# Designing a Minibinder Against Stage 0 Sporulation Protein A Homolog

The target is the Stage 0 sporulation protein A homolog, possibly a single domain of it, and the binder is a chain of 63 residues.

Target sequence: MKLCKILVIDDDFPVGYLIKISLEAEGYEAVLALSGEEGLEKARASPPDLITLDVLMPEMDGFEVMEALKRDEALNSIPVMMISVVNEIRKKKGMEMGAADYLLKPIDFDNLLDRMRGLEINEKERDED

Starting binder sequence: SRRKRRMEAAYPLILRVVEAGPDAFEDPVDRAVDEELERHGIADDLEYRAALKRKLRALIRSQ

Structures and binding verdicts alike are computed, not measured: each verdict here comes from a model's prediction of how good the interface is.

## Position 7 and the Outer Face of Helix 3

The first candidate changes the starting design at three places: M to A at position 7 in helix 1, and A to F at position 51 and A to E at position 58, both in helix 3. Predicted affinity rises sharply, and all three substitutions are carried forward. M7 lies against the target's L18 and F109, while A7 keeps only F109. A51 has no steady partner on the target, but F51 packs against the target's I21, E24 and A25. E58 touches nothing steadily, as A58 did before it. The new aromatic surface may account for much of the gain, though the three changes were never separated.

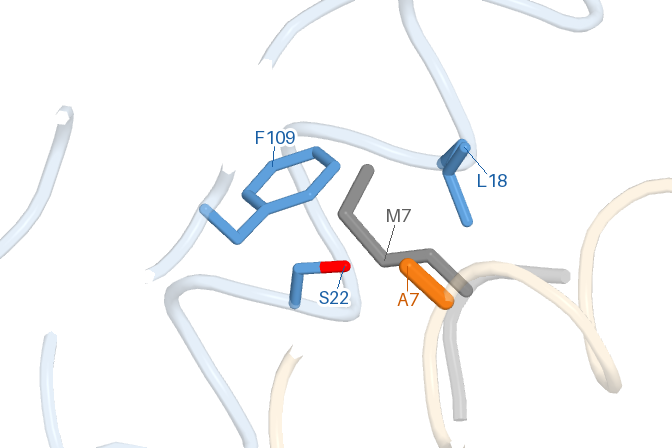
M to A at position 7, with the old side chain gray, the new one orange, and the target's L18, S22 and F109 blue. These views use one predicted model apiece and draw its polar contacts as dashes; the description keeps to bonds found in a majority of the models.

The next candidate stays in helix 1, with A to E at position 7, Y to F at position 11 and I to T at position 14. The combination is computed to be strongly unfavorable, so the best design so far stands. In that design A7 rests on the target's F109, Y11 on P14, V15 and L18, and I14 on P14, Y17 and L18. The model finds no reliable placement for the variant, so its new contacts cannot be read. Putting a charge and a polar side chain on a largely nonpolar surface is a plausible cause, but no single substitution can be blamed.

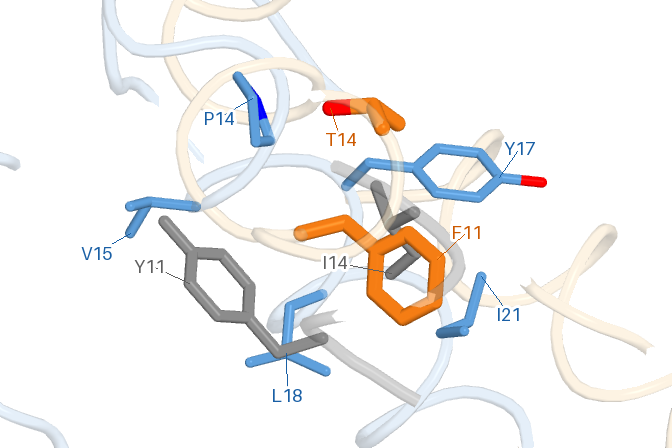
Y to F at position 11 and I to T at position 14, laid onto the earlier design's pose, near the target's P14, V15, Y17, L18 and I21.

Another candidate combines A to R at position 7 with two changes in helix 3, F to M at position 51 and L to F at position 59. Predicted affinity falls sharply, and none of the three is kept. Before the change, A7 meets the target's F109, F51 covers I21, E24 and A25, and L59 sits against F13 and Y17. Again the computed pose is too uncertain to show what replaces these contacts. The result counts against the set as a whole and leaves each member's share unknown.

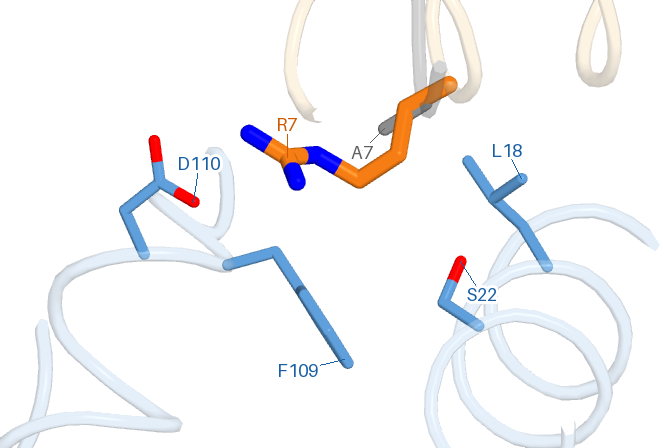
A to R at position 7, near the target's L18, S22, F109 and D110.

## Helix 1 Along P14 and L18, Helix 3 Along A25

This candidate makes one substitution, I to V at position 14 in helix 1. It is computed to be unfavorable, and I14 stays. The isoleucine packs against the target's P14, Y17 and L18; the valine still reaches P14 and Y17 but loses L18. Valine is one carbon shorter, which probably leaves this nonpolar patch less well covered.

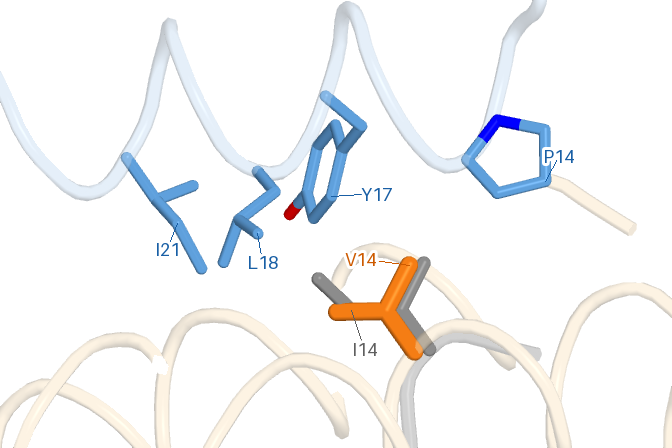
I to V at position 14, near the target's P14, Y17, L18 and I21.

Next come R to A at position 6, near the start of helix 1, and F to M at position 51 in helix 3. Predicted affinity drops sharply, and the best design so far is unchanged. R6 makes only light contact with the target's A25 and E26, and A6 makes none that lasts. M51 loses all of F51's packing on the target's I21, E24 and A25. The whole binder also moves in the model: R3 no longer packs on the target's D110, and A7 leaves F109. With the pose itself altered, the loss cannot be divided between the two substitutions.

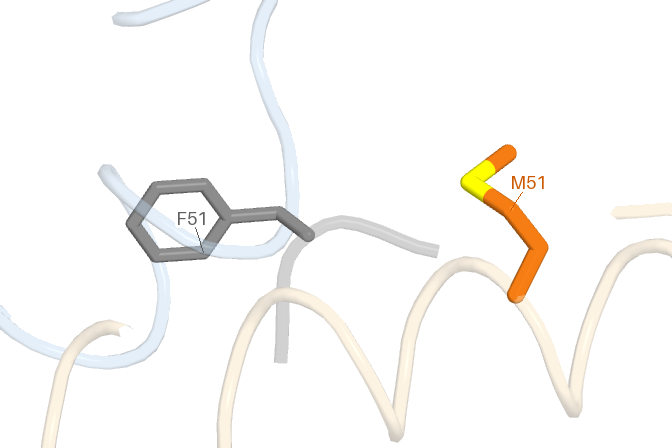
F to M at position 51, with the old binder laid onto the new pose and no target residue close enough to be drawn.

The following candidate tests Y to V at position 11, in the middle of helix 1. This one change is computed to be strongly unfavorable, so Y11 remains. The tyrosine packs on the target's P14, V15 and L18, whereas the valine keeps only L18. The likely reason is size: valine lacks the broad aromatic ring that spans all three residues.

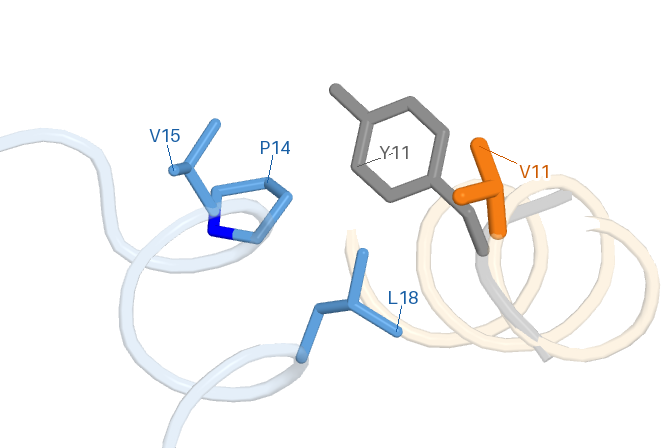
Y to V at position 11, near the target's P14, V15 and L18.

## Helix 3 Along F13, Y17 and I21

Here the only substitution is L to T at position 59, toward the end of helix 3. Predicted affinity falls sharply, and L59 is retained. The leucine packs on the target's F13 and Y17; the threonine gives up that packing and forms a hydrogen bond to Y17 instead. One polar contact apparently does not make up for nonpolar cover lost beside two aromatic residues.

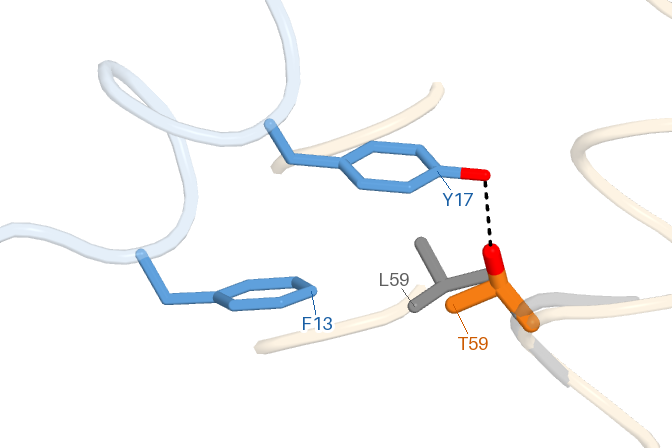
L to T at position 59, near the target's F13 and Y17.

Three substitutions arrive together in the next candidate: A to L at position 10 and I to F at position 14 in helix 1, and K to G at position 55 in helix 3. The set is computed to be strongly unfavorable and is dropped. In the best design so far, A10 only grazes the target's L18 and I21, while I14 packs on P14, Y17 and L18. K55 does several jobs: its backbone hydrogen-bonds to the target's Y17, its side chain forms a salt bridge with E24, and it packs on I21. Glycine has no side chain to supply that charge, but the variant's pose is unreliable and the three effects remain entangled.

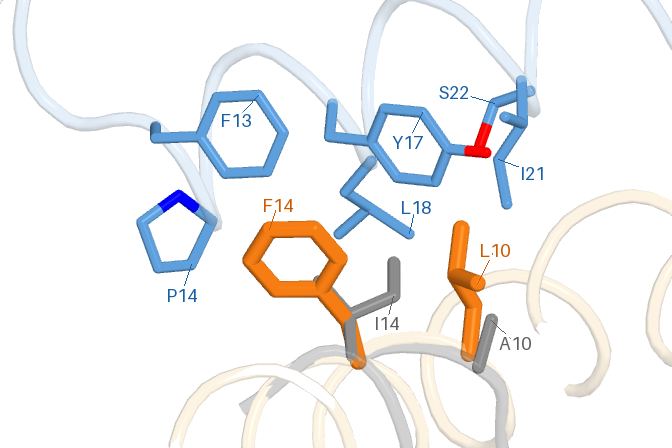
I to F at position 14 and A to L at position 10, laid onto the earlier design's pose, near the target's F13, P14, Y17, L18, I21 and S22.

The next candidate has A to R at position 7 and L to E at position 15 in helix 1, with F to M at position 51 in helix 3. Predicted affinity falls sharply, and the best design so far stands. This time the pose can be read. R7 gains packing on the target's L18 beside F109, plus a salt bridge with D110, and E15 still rests on P14 as L15 did. M51, however, only brushes I21 and A25, where F51 packed firmly on I21, E24 and A25. That lost cover is one plausible cause, and the added salt bridge evidently does not rescue the combination.

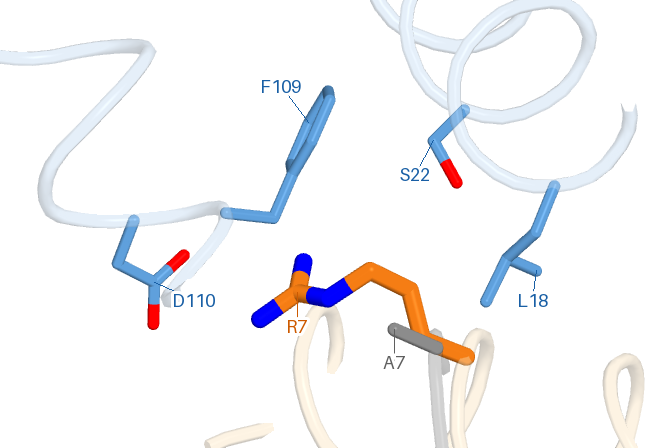
A to R at position 7, near the target's L18, S22, F109 and D110.

## The First Half of Helix 1

Now a single change, R to M at position 6, near the start of helix 1. It is computed to be unfavorable, and R6 is kept. In this model the arginine lightly touches the target's A25 and E26, and the methionine lightly touches A25 alone. The change removes a positive charge near the acidic E26, which may explain the decline.

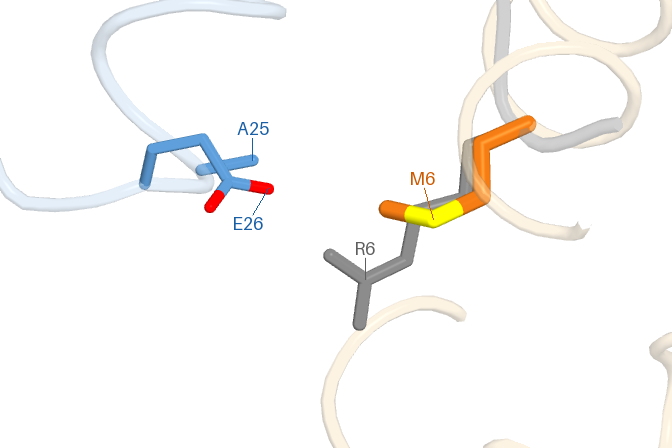
R to M at position 6, near the target's A25 and E26.

Three helix 1 substitutions make up the next candidate: R to E at position 3, A to R at position 10 and Y to H at position 11. Predicted affinity falls sharply, and none is carried forward. R3 forms salt bridges with the target's E26 and D110 and packs on both and on L113, although it also lies near the like-charged R117. A10 grazes L18 and I21, and Y11 packs on P14, V15 and L18. No reliable pose exists for the variant. A negative charge at position 3 would be expected to repel E26 and D110, but the other two changes may matter as well.

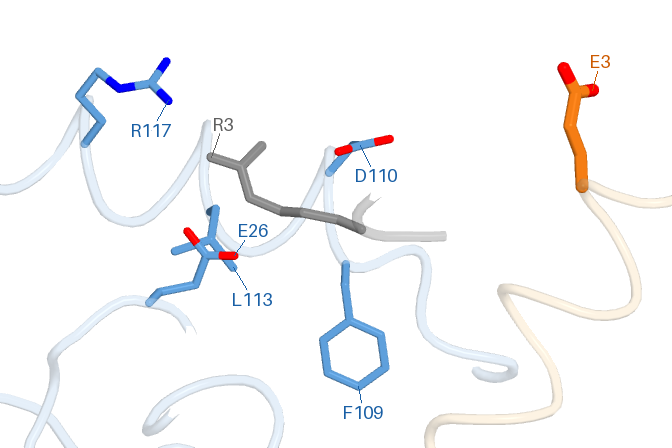
R to E at position 3, laid onto the earlier design's pose, near the target's E26, F109, D110, L113 and R117.

The next candidate changes P to A at position 12, again in helix 1. Predicted affinity rises, and A12 joins the best design so far. Neither residue has a steady contact with the target; the one recorded difference is that R3 no longer sits close to the target's R117. Alanine suits a helix better than proline does, so a steadier helix 1 is a reasonable inference, though the contacts do not show it.

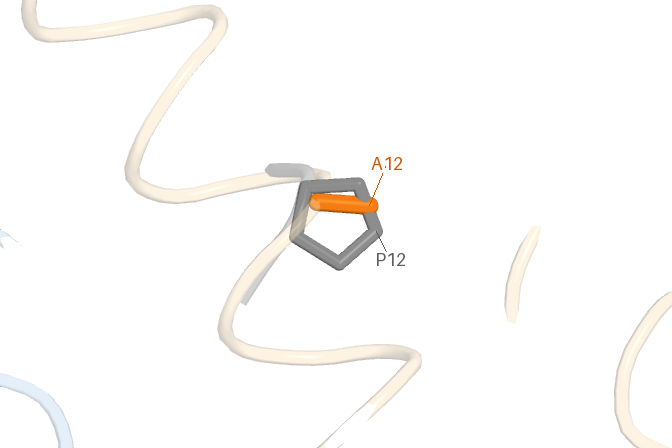
P to A at position 12, with no target residue close enough to be drawn.

## Around A25 and E26

This candidate pairs two helix 3 substitutions, Y to H at position 48 and F to L at position 51. Together they are computed to be strongly unfavorable, so Y48 and F51 remain. Y48 packs on the target's A25, and H48 makes no steady contact. L51 keeps A25 but loses the I21 and E24 that F51 covers. In helix 1, R6 also loses its salt bridge with the target's E26. Less aromatic cover is the likely theme, with the two shares unresolved.

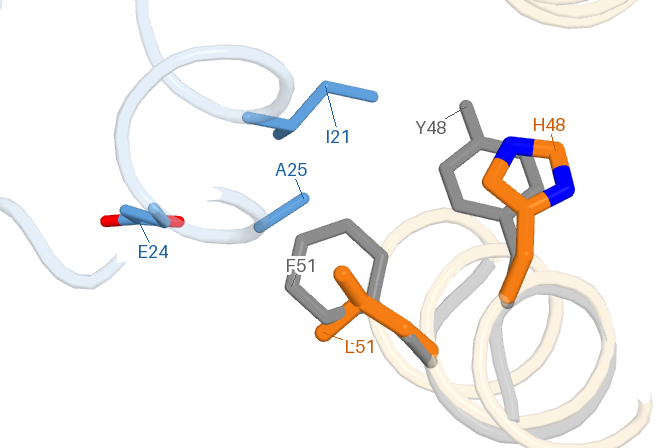
F to L at position 51 and Y to H at position 48, near the target's I21, E24 and A25.

Next, two arginines of helix 1 are replaced: R to K at position 3 and R to M at position 6. Predicted affinity falls, and both arginines stay. K3 holds its salt bridge with the target's E26 and its packing on D110 and L113, but loses the salt bridge with D110 and the contact with F109. M6 loses R6's salt bridge with E26 and finds nothing steady in its place. Weaker charge pairing fits the result, without showing which change costs more.

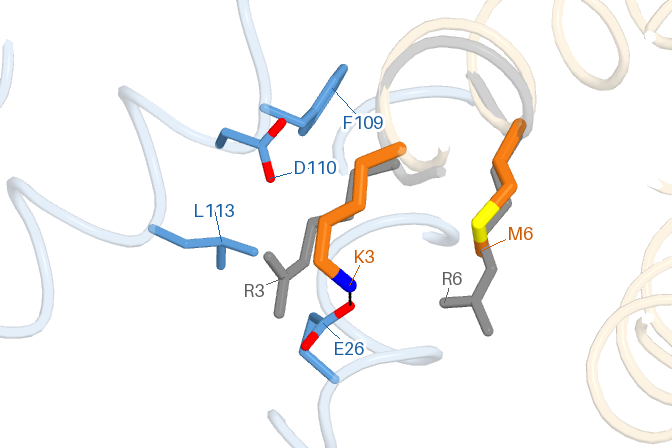
R to K at position 3 and R to M at position 6, near the target's E26, F109, D110 and L113.

## Helix 1 From End to End

The next candidate has R to S at position 3 and K to F at position 4. It is computed to be unfavorable, and neither change is kept. R3's salt bridges with the target's E26 and D110, and its packing on F109, D110 and L113, shrink to one hydrogen bond from S3 to D110. Position 4 has no steady contact with the target before or after. The loss of charge and reach at position 3 is the likelier cause, though F4 cannot be cleared.

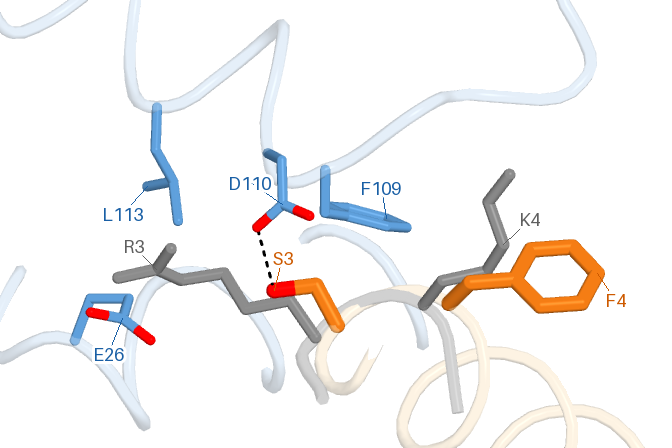
R to S at position 3 and K to F at position 4, near the target's E26, F109, D110 and L113.

Another pair follows: L to V at position 15 in helix 1 and K to R at position 53 in helix 3. Predicted affinity rises, and both substitutions are carried forward. L15 packs on the target's P14, which V15 barely reaches, and position 53 has no steady contact with either residue. The contacts therefore do not explain the gain.

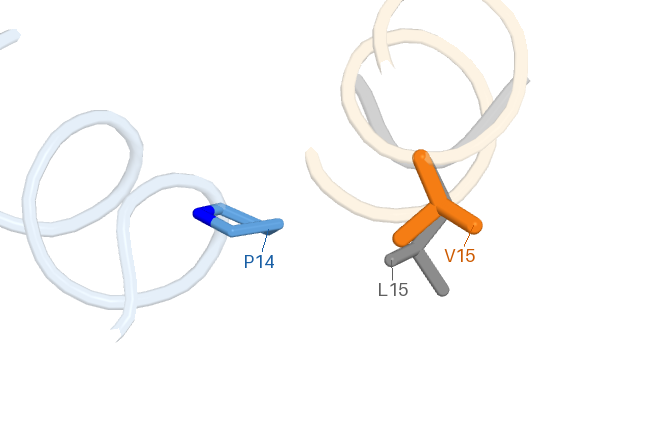
L to V at position 15, near the target's P14.

A single substitution comes next, A to L at position 7. Predicted affinity falls, and A7 stays. Both residues pack on the target's F109, but with L7 in place, the neighboring R6 loses its salt bridge with the target's E26. The bulkier side chain may disturb its surroundings without adding a new partner.

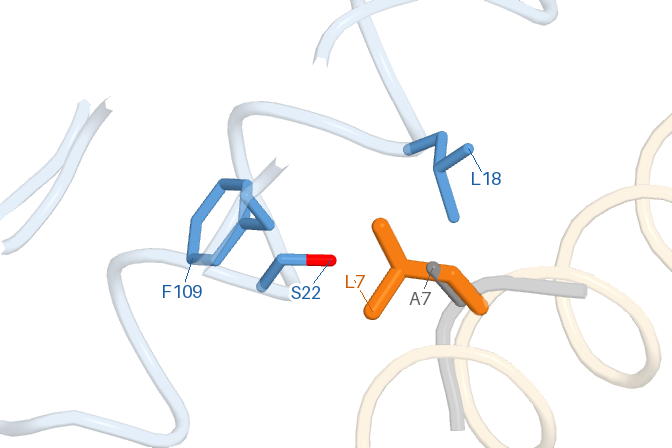
A to L at position 7, near the target's L18, S22 and F109.

## Helix 3 Beside E24

This candidate combines A to V at position 10 in helix 1 with F to H at position 51 and K to E at position 55 in helix 3. Predicted affinity falls sharply, and the best design so far is unchanged. There are gains: V10 packs on the target's L18 and I21, L52 now packs on I21, and E55 adds a hydrogen bond to Y17 while keeping the one from its backbone. Yet H51 retains only E24 of F51's three partners, R6 loses its salt bridge with E26, and V18 leaves P14. E55 also places a negative charge beside the target's E24, where K55 had formed a salt bridge. That reversal is a plausible cause, but not an isolated one.

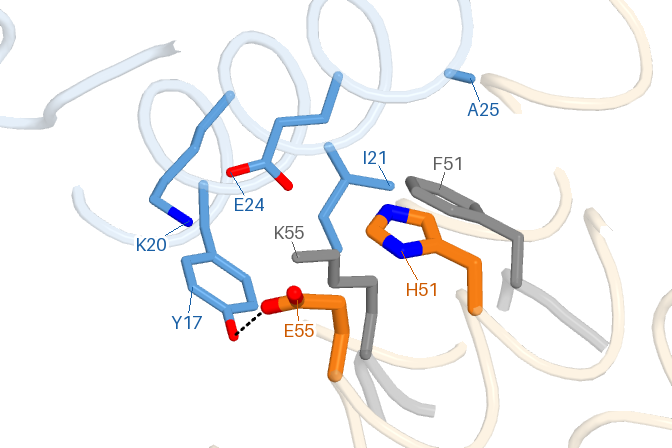
K to E at position 55 and F to H at position 51, near the target's Y17, K20, I21, E24 and A25.

## The Final Design

The overall best is the design carrying A7, A12, V15, F51, R53 and E58. Its predicted affinity is far above that of the starting design.

Final binder sequence: SRRKRRAEAAYALIVRVVEAGPDAFEDPVDRAVDEELERHGIADDLEYRAFLRRKLRELIRSQ

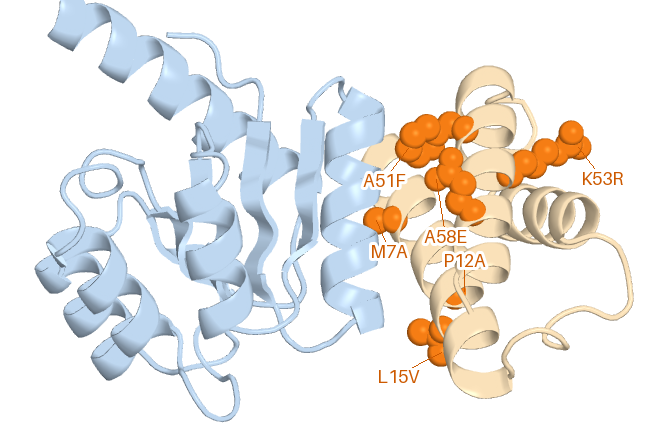
The whole final complex, with the target pale blue, the binder pale orange, and the side chains that differ from the start shown as orange spheres.

## What This Target Wants From a Binder

The predictions favor a nonpolar core with positive charge at its edges. In helix 1, position 11 wants a broad aromatic side chain and position 14 a full-sized isoleucine, since trimming either one alone lowers predicted affinity. In helix 3, position 59 wants a nonpolar leucine over the target's F13 and Y17; threonine alone is costly there.

Position 51 appears to want phenylalanine against I21, E24 and A25. Methionine, leucine and histidine all appear in losing combinations, though never alone. Y48 beside A25 has similar but thinner support.

Arginine at position 6 is favored near E26, as the methionine change shows by itself. Arginine at position 3, facing E26 and D110, and lysine at position 55, facing E24, look equally sensible, but their evidence comes only from combined changes. Negative charge at either of those two places is best avoided.

Small residues suit position 7, where leucine alone does worse than alanine. Alanine at position 10 is a cautious choice too, because every larger replacement came in a losing set. Finally, some gains lie away from the contacts: alanine at position 12 helps without touching the target, and the benefit of V15 with R53 remains unexplained.